# A nanobody interface on a clostridial CpXC protein

## The target surface

The nanobody covered a surface built mostly from β-strands, where aromatic side chains lay among polar and charged ones and stretches of backbone were open to hydrogen bonding. The target was a CpXC domain-containing protein from Clostridia, possibly represented by a single domain. All structures and effects described here are predictions from a model, and none has been tested experimentally.

Target sequence: MGLWGKDIARTKYVGQVYVDQLSSVKKEKETLQRIAVRCENCGNNDYYSIYETSRLFRVLNISLVQCDTVYYFSCPECNFGFKLELEEFKVLEQIALINSKYLEGHISKSEFESSLRSM

Starting nanobody sequence: QVQLQESGGGLVQAGGSLRLSCAASGRTSSLYIMGWFRQAPGTEREFVAAINLDDGRTYYADSVKGRFTISIDKAKNTVYLQMNSLKPEDTAVYYCAADYTGFISYDMDYWGQGTQVTVSS

Predicted structure:
């Protein structure tokens, strides 16, 4: 790895989750119990951004191989974050995807609400 | 894979100034954020300041905003914390931290051993 490659970190924006959605899901899913509803650094109570950061390197300068991945729940106001377990990320990712589909006009308000309920 | 070494701590009178340094060595090209945390005896570790190494954005805890300034010398892989108008409540062990994500958390990948700052009244 280090002999042939150079570490390159890539951060991908996954989407956003609103505090009221987080509050609702926490009542029904034990998976998110350790996730704070409000930002523990600045008290933000609007939404959080979800990110995926991967470390990549080049093999023989011709291809990229992913070494590891971390998932991040971040406050957009102060950049303070929380590293997610994979199980936590999967739940939050589903919410973010539903939000993105609605915001981009791909589903109706009725479909949006139904999708969140069926989680 | 990354080593962090703090320096510049010491004893100072209230109202005084200190500058902390954190030199990074090893695989430093993987780092995207560096910053400072502090911990006083009997308390939880708390965030102080951080700088994003890619875009230079800085972040501060409210308790130090306007008094502390974080900066970086990329050529030396060194981050500085200029601490002005020091108060007794700033007394703590100051830890340098770094991560390959661009995010601030209490779960950073790399930590230094700490440097003591003591502010006497």

Residues are numbered sequentially along each chain, not by an antibody scheme. At the start, the binder's CDR1 met target Asp7 and Ala9, while CDR3 reached from target Thr11, Tyr51 and Tyr72 to the segment between Asn79 and Lys83. Every change was made in the binder. Each mutant was built from and compared with the reference, the best design up to that point.

## CDR3 and CDR2 around target Asn79 and Lys83

The CDR3 changes G102S and F103W together left computed binding about the same. Ser102 kept the backbone hydrogen bond that glycine had made to target Asn79. Phe103 had rested against target Thr11, Tyr51, Tyr72 and Ser74, and the larger tryptophan exchanged Thr11 for Asn79. The starting design remained the reference.

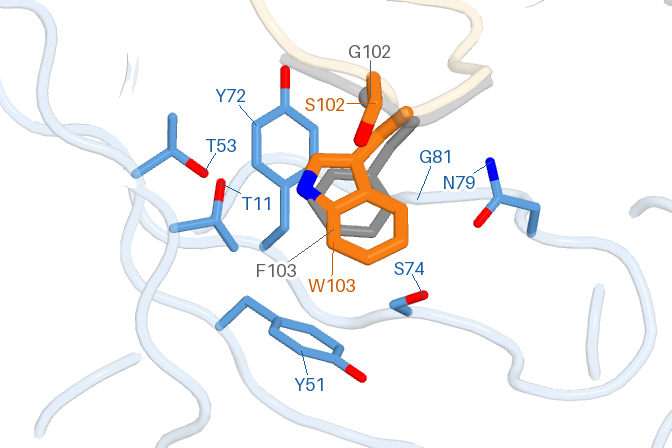
F103W and G102S near target Thr11, Tyr51, Tyr72 and Asn79, with old side chains in gray, new ones in orange and target residues in blue. Throughout, dashed lines are the polar contacts of just the one model drawn; only those that persist from model to model count as bonds in the text.

With D99Y in CDR3, computed binding went down sharply. Asp99 had formed a salt bridge with target Lys83, which a neutral tyrosine cannot reproduce. The mutant could not be placed reliably on the target, so its contacts were unknown.

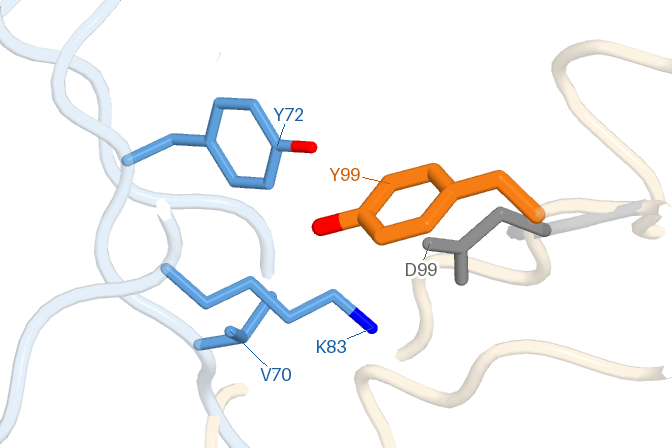
D99Y laid onto the earlier pose, beside target Val70, Tyr72 and Lys83.

D99L also sent computed binding far down, again without a dependable pose. An aromatic and an aliphatic replacement had fared alike, suggesting that the binder needed the negative charge opposite target Lys83.

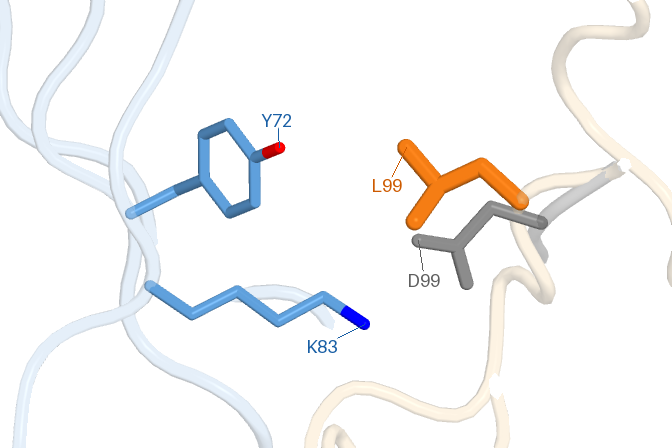
D99L laid onto the earlier pose, beside target Tyr72 and Lys83.

When Y59L in CDR2 was combined with D107I in CDR3, computed binding fell steeply. Tyr59 had lain against target Cys78 and Asn79, while Asp107 had touched target Lys83 and bonded to it through its own backbone. Losing the ring or the acid could have mattered, but the pose was uncertain and neither change was tried alone.

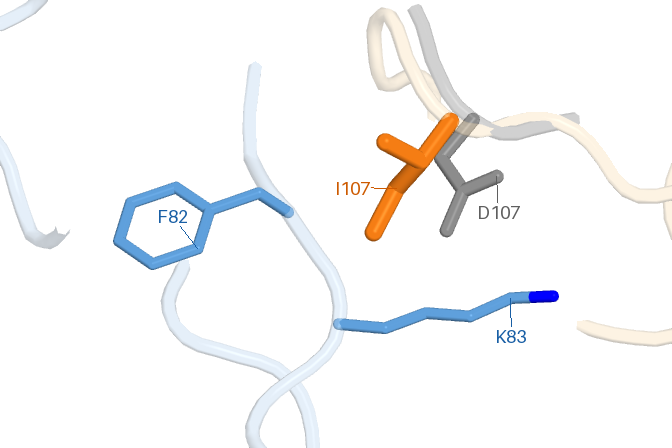
D107I beside target Phe82 and Lys83.

F103N made little difference to computed binding and was not kept. The small amide lost the ring's contacts with target Thr11, Tyr51 and Ser74 but stayed against Tyr72, and it touched Gly81 and hydrogen-bonded to its backbone. Binder Thr101 also reached target Val70. These gains may have offset the loss of the ring.

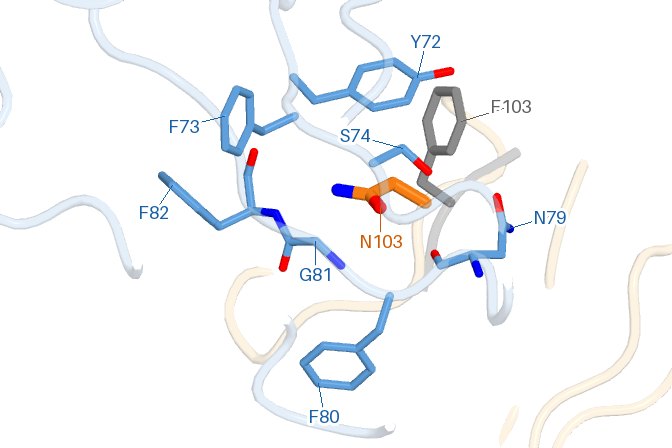
F103N among target Tyr72, Ser74, Asn79 and Gly81.

## CDR1 and the CDR3 position facing target Tyr72

Computed binding went up with Y32G in CDR1 and T101G in CDR3, and this mutant became the reference. Tyr32 had leaned on target Ala9 and bonded to its backbone, whereas glycine made no lasting contact. Instead, binder Ser30 settled against target Ile8 and Ala9, and binder Ser29 bonded to the backbone of target Asp7.

In CDR3, Gly101 traded threonine's contact with target Thr53 for a backbone hydrogen bond to target Tyr72. Binder Tyr100 lost its hold on target Thr53 and Asp68. Removing side chains may have let both loops sit closer, although the gain could not be divided between the changes.

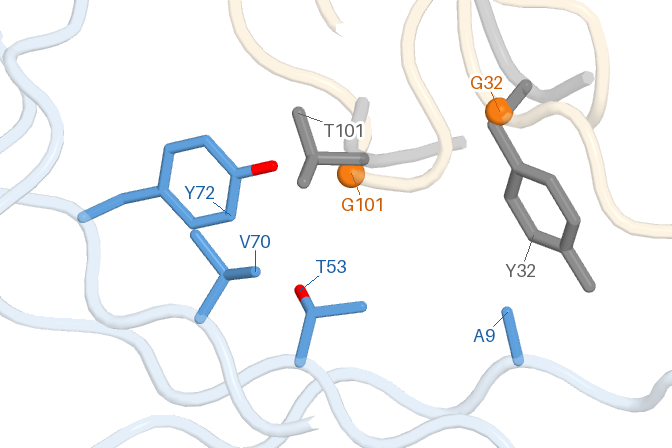
T101G and Y32G with target Ala9, Thr53, Val70 and Tyr72.

The pair G101W and I104V lowered computed binding. Trp101 spread over target Thr53, Ser54 and Val70 but lost the bond to Tyr72. Ile104 had touched target Asn79 and Phe80 and paired its backbone with Asn79 and Gly81, whereas valine no longer engaged Asn79. The pose shifted and the recent gains at binder Ser29 and Ser30 disappeared, though binder Phe103 reached target Gly81 and Lys83.

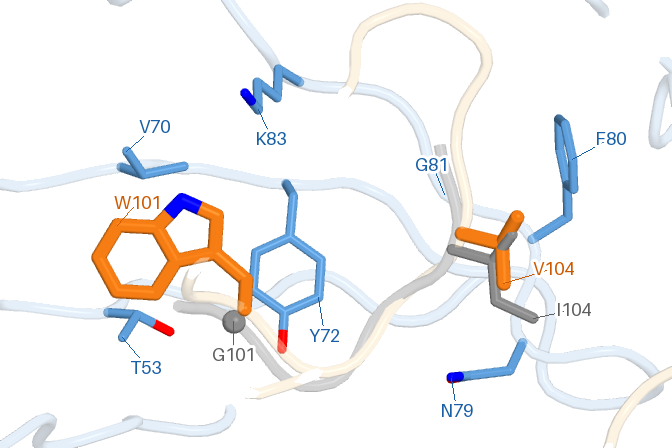
G101W and I104V with target Thr53, Val70, Tyr72, Asn79 and Phe80.

Computed binding also went down with G101S alone. Serine touched target Thr53 and Tyr72, and a side-chain hydrogen bond to Tyr72 replaced the backbone one. Binder Ser30 slipped off target Ala9. Even a small side chain thus appeared to hinder the approach that glycine allowed.

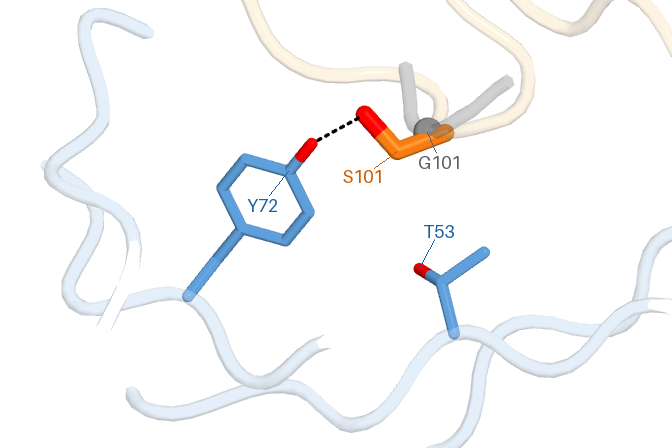
G101S beside target Thr53 and Tyr72.

## CDR3 along the target's Asn79–Lys83 strand

S105T raised computed binding and was carried into the reference. Serine had only grazed target Phe80, Gly81 and Lys83, whereas threonine sat against Tyr72 and Gly81. Binder Asp99 also came against target Tyr72. The added methyl group probably improved the fit, and β-branching may have favored an extended backbone beside the strand.

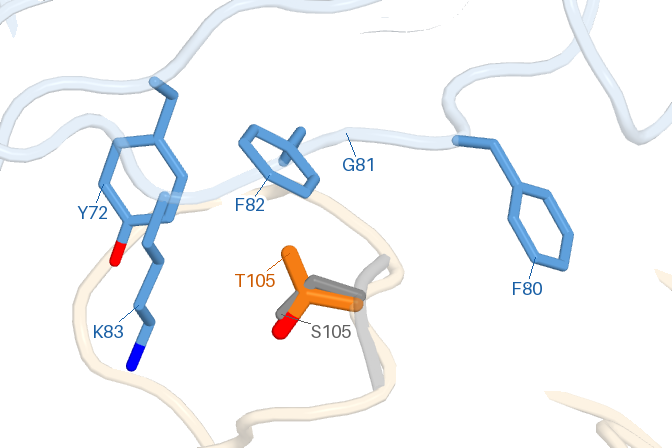
S105T with target Tyr72, Phe80, Gly81 and Lys83.

Y59I with I104E brought a large drop in computed binding, and no reliable pose emerged. Both original side chains had touched target Asn79, and Ile104 had also met Phe80. Placing a charge against that nonpolar ring could have been costly, but so could losing the tyrosine.

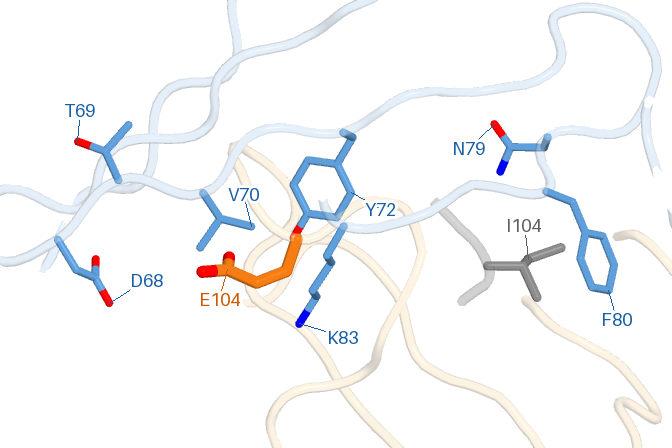
I104E laid onto the earlier pose, near target Tyr72, Asn79, Phe80 and Lys83.

For G102P with D107E, computed binding went up, and both changes joined the reference. Pro102 preserved the backbone bond to target Asn79 and added contact with Thr11, perhaps also stiffening the loop. The longer Glu107 kept aspartate's interactions with target Lys83 and added a hydrogen bond to that residue's backbone. Binder Thr105 exchanged its contacts with target Tyr72 and Gly81 for a bond to the Gly81 backbone, and binder Asp99 no longer pressed against Tyr72. Either change, or both, could have produced the gain.

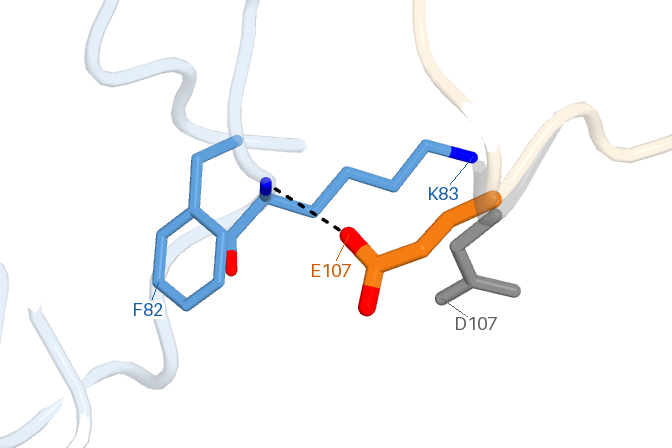
D107E beside target Phe82 and Lys83.

F103Y and I104L, both conservative changes, reduced computed binding greatly. Tyr103 touched the same target residues as phenylalanine. Leu104 kept the backbone pairing and the contact with target Phe80, but no longer lay against Asn79. Binder Pro102 left target Thr11, and binder Thr105 rested on target Gly81 and Phe82 without its hydrogen bond. These modest differences did not explain so large a drop.

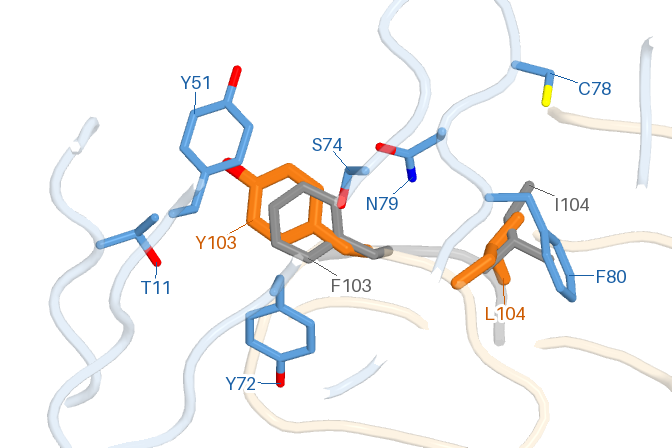
F103Y and I104L with target Thr11, Tyr51, Tyr72, Asn79 and Phe80.

## Loop side chains around target Arg55, Tyr72 and Asn79

Computed binding was essentially unchanged by I33L in CDR1 with Y100R in CDR3, so the reference stood. Position 33 only brushed target Asn79 in either form. Tyr100 had lain against target Arg55, whereas arginine met Thr53 and Val70 and bonded to the backbone of Asp68. Binder Ser30 moved from target Ala9 to Arg55, and binder Glu107 lost part of its hold on target Lys83. Gains and losses seemed to cancel.

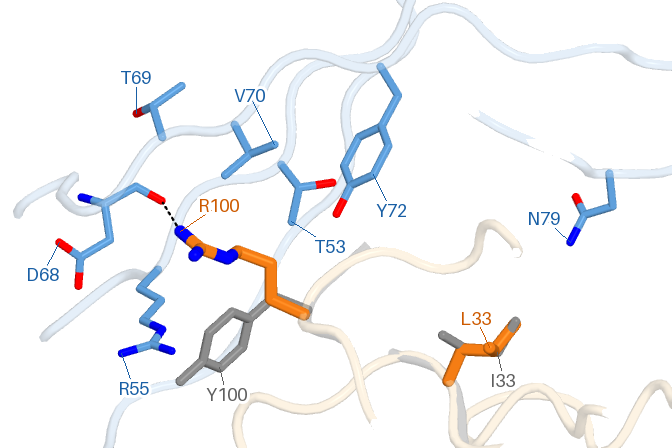
Y100R and I33L with target Thr53, Arg55, Asp68, Val70 and Asn79.

With I33S and I104A, computed binding went down. Ser33 had no persistent target contact. Ala104 retained the backbone pairing and still touched target Phe80 but, like valine and leucine, lost the side-chain contact with Asn79. Binder Thr105 and Glu107 lost their bonds to the target backbone. New contacts, from binder Phe47 to target Asn41 and from Thr105 to target Tyr72 and Gly81, apparently did not compensate.

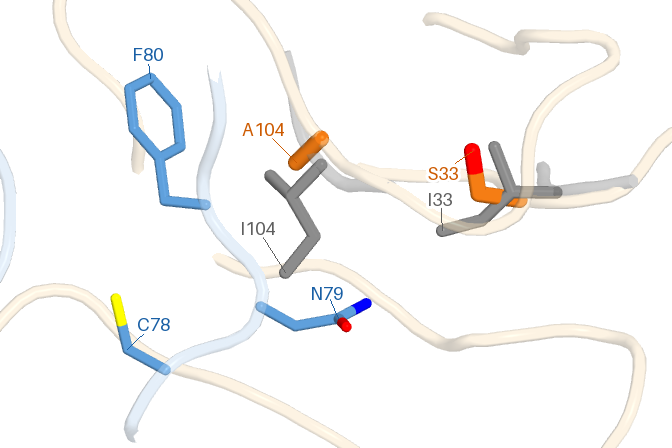
I104A and I33S beside target Cys78, Asn79 and Phe80.

D99Y returned alongside Y100P, and computed binding dropped heavily. Tyr99 hydrogen-bonded to target Tyr72, as aspartate did in the reference, and touched Tyr72 and Lys83, but the salt bridge was gone. Pro100 only skimmed target Arg55 and nearby residues. Binder Gly101 lost its bond to target Tyr72 and binder Ser30 left target Ile8 and Ala9, although binder Arg27 gained contact with target Asp7. The result again pointed to the charge at position 99, with a possible added cost from proline.

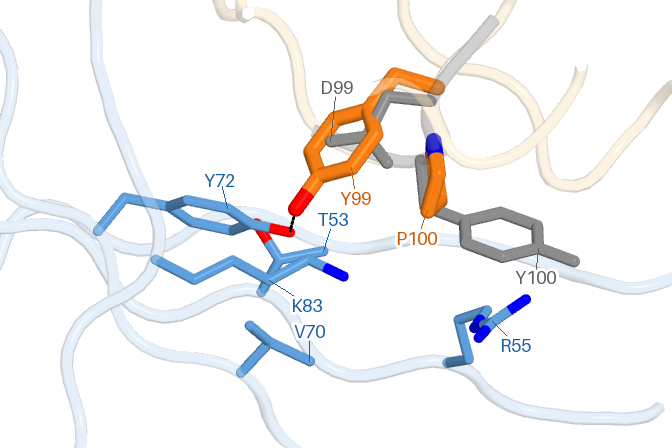
D99Y and Y100P with target Thr53, Arg55, Tyr72 and Lys83.

F103H lowered computed binding. Histidine stayed against target Tyr51, Tyr72 and Ser74 and hydrogen-bonded to Ser74 and Asn79, but lost Thr11. Binder Thr105 gained contact with target Tyr72, Gly81 and Phe82, while both it and Glu107 lost their bonds to the target backbone. Since asparagine had been tolerated in an earlier reference, polarity alone was an unlikely cause, and the disturbance along the strand may have mattered more.

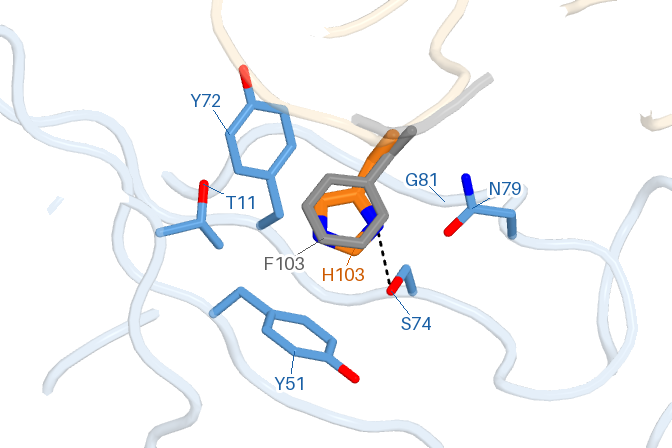
F103H among target Thr11, Tyr51, Tyr72, Ser74 and Asn79.

## The interface as a whole

The best design carried Y32G, T101G, G102P, S105T and D107E. Its computed binding was far above that of the starting nanobody, and its interface was predicted with confidence.

Final nanobody sequence: QVQLQESGGGLVQAGGSLRLSCAASGRTSSLGIMGWFRQAPGTEREFVAAINLDDGRTYYADSVKGRFTISIDKAKNTVYLQMNSLKPEDTAVYYCAADYGPFITYEMDYWGQGTQVTVSS

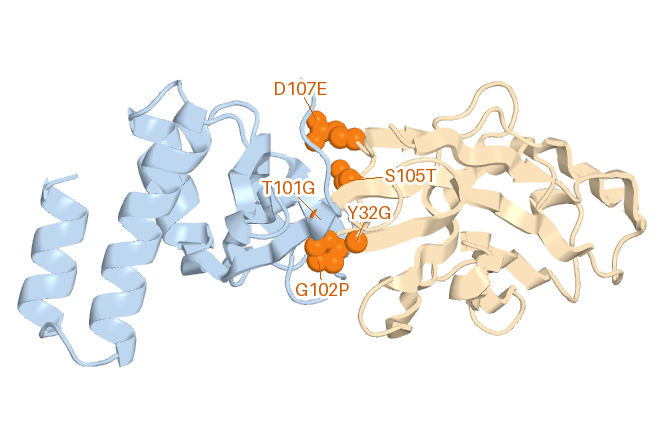
The final complex, with the target in pale blue, the binder in pale orange and side chains that differ from the start as orange spheres.

The predictions favored a CDR3 whose backbone paired with target Asn79 and Gly81, with acidic side chains around target Lys83. On the binder, this meant aspartate at 99, the salt bridge from Asp109 (never varied), and glutamate at 107, which was introduced together with proline at 102. Glycine suited position 101 opposite target Tyr72, and threonine suited 105. Isoleucine at 104, against target Asn79 and Phe80, was present in every reference, and phenylalanine at 103 was never bettered, although some replacements were tolerated. In CDR1, glycine at 32 accompanied a closer fit of Ser29 and Ser30 to target residues 7–9.

The predictions argued most clearly against removing the charge at binder position 99 or adding a side chain at 101. Replacing Ile104 or Tyr59 was also disfavored, though only ever in combination with another change. Extra contacts were of little predicted benefit when they came at the expense of backbone hydrogen bonds to the target.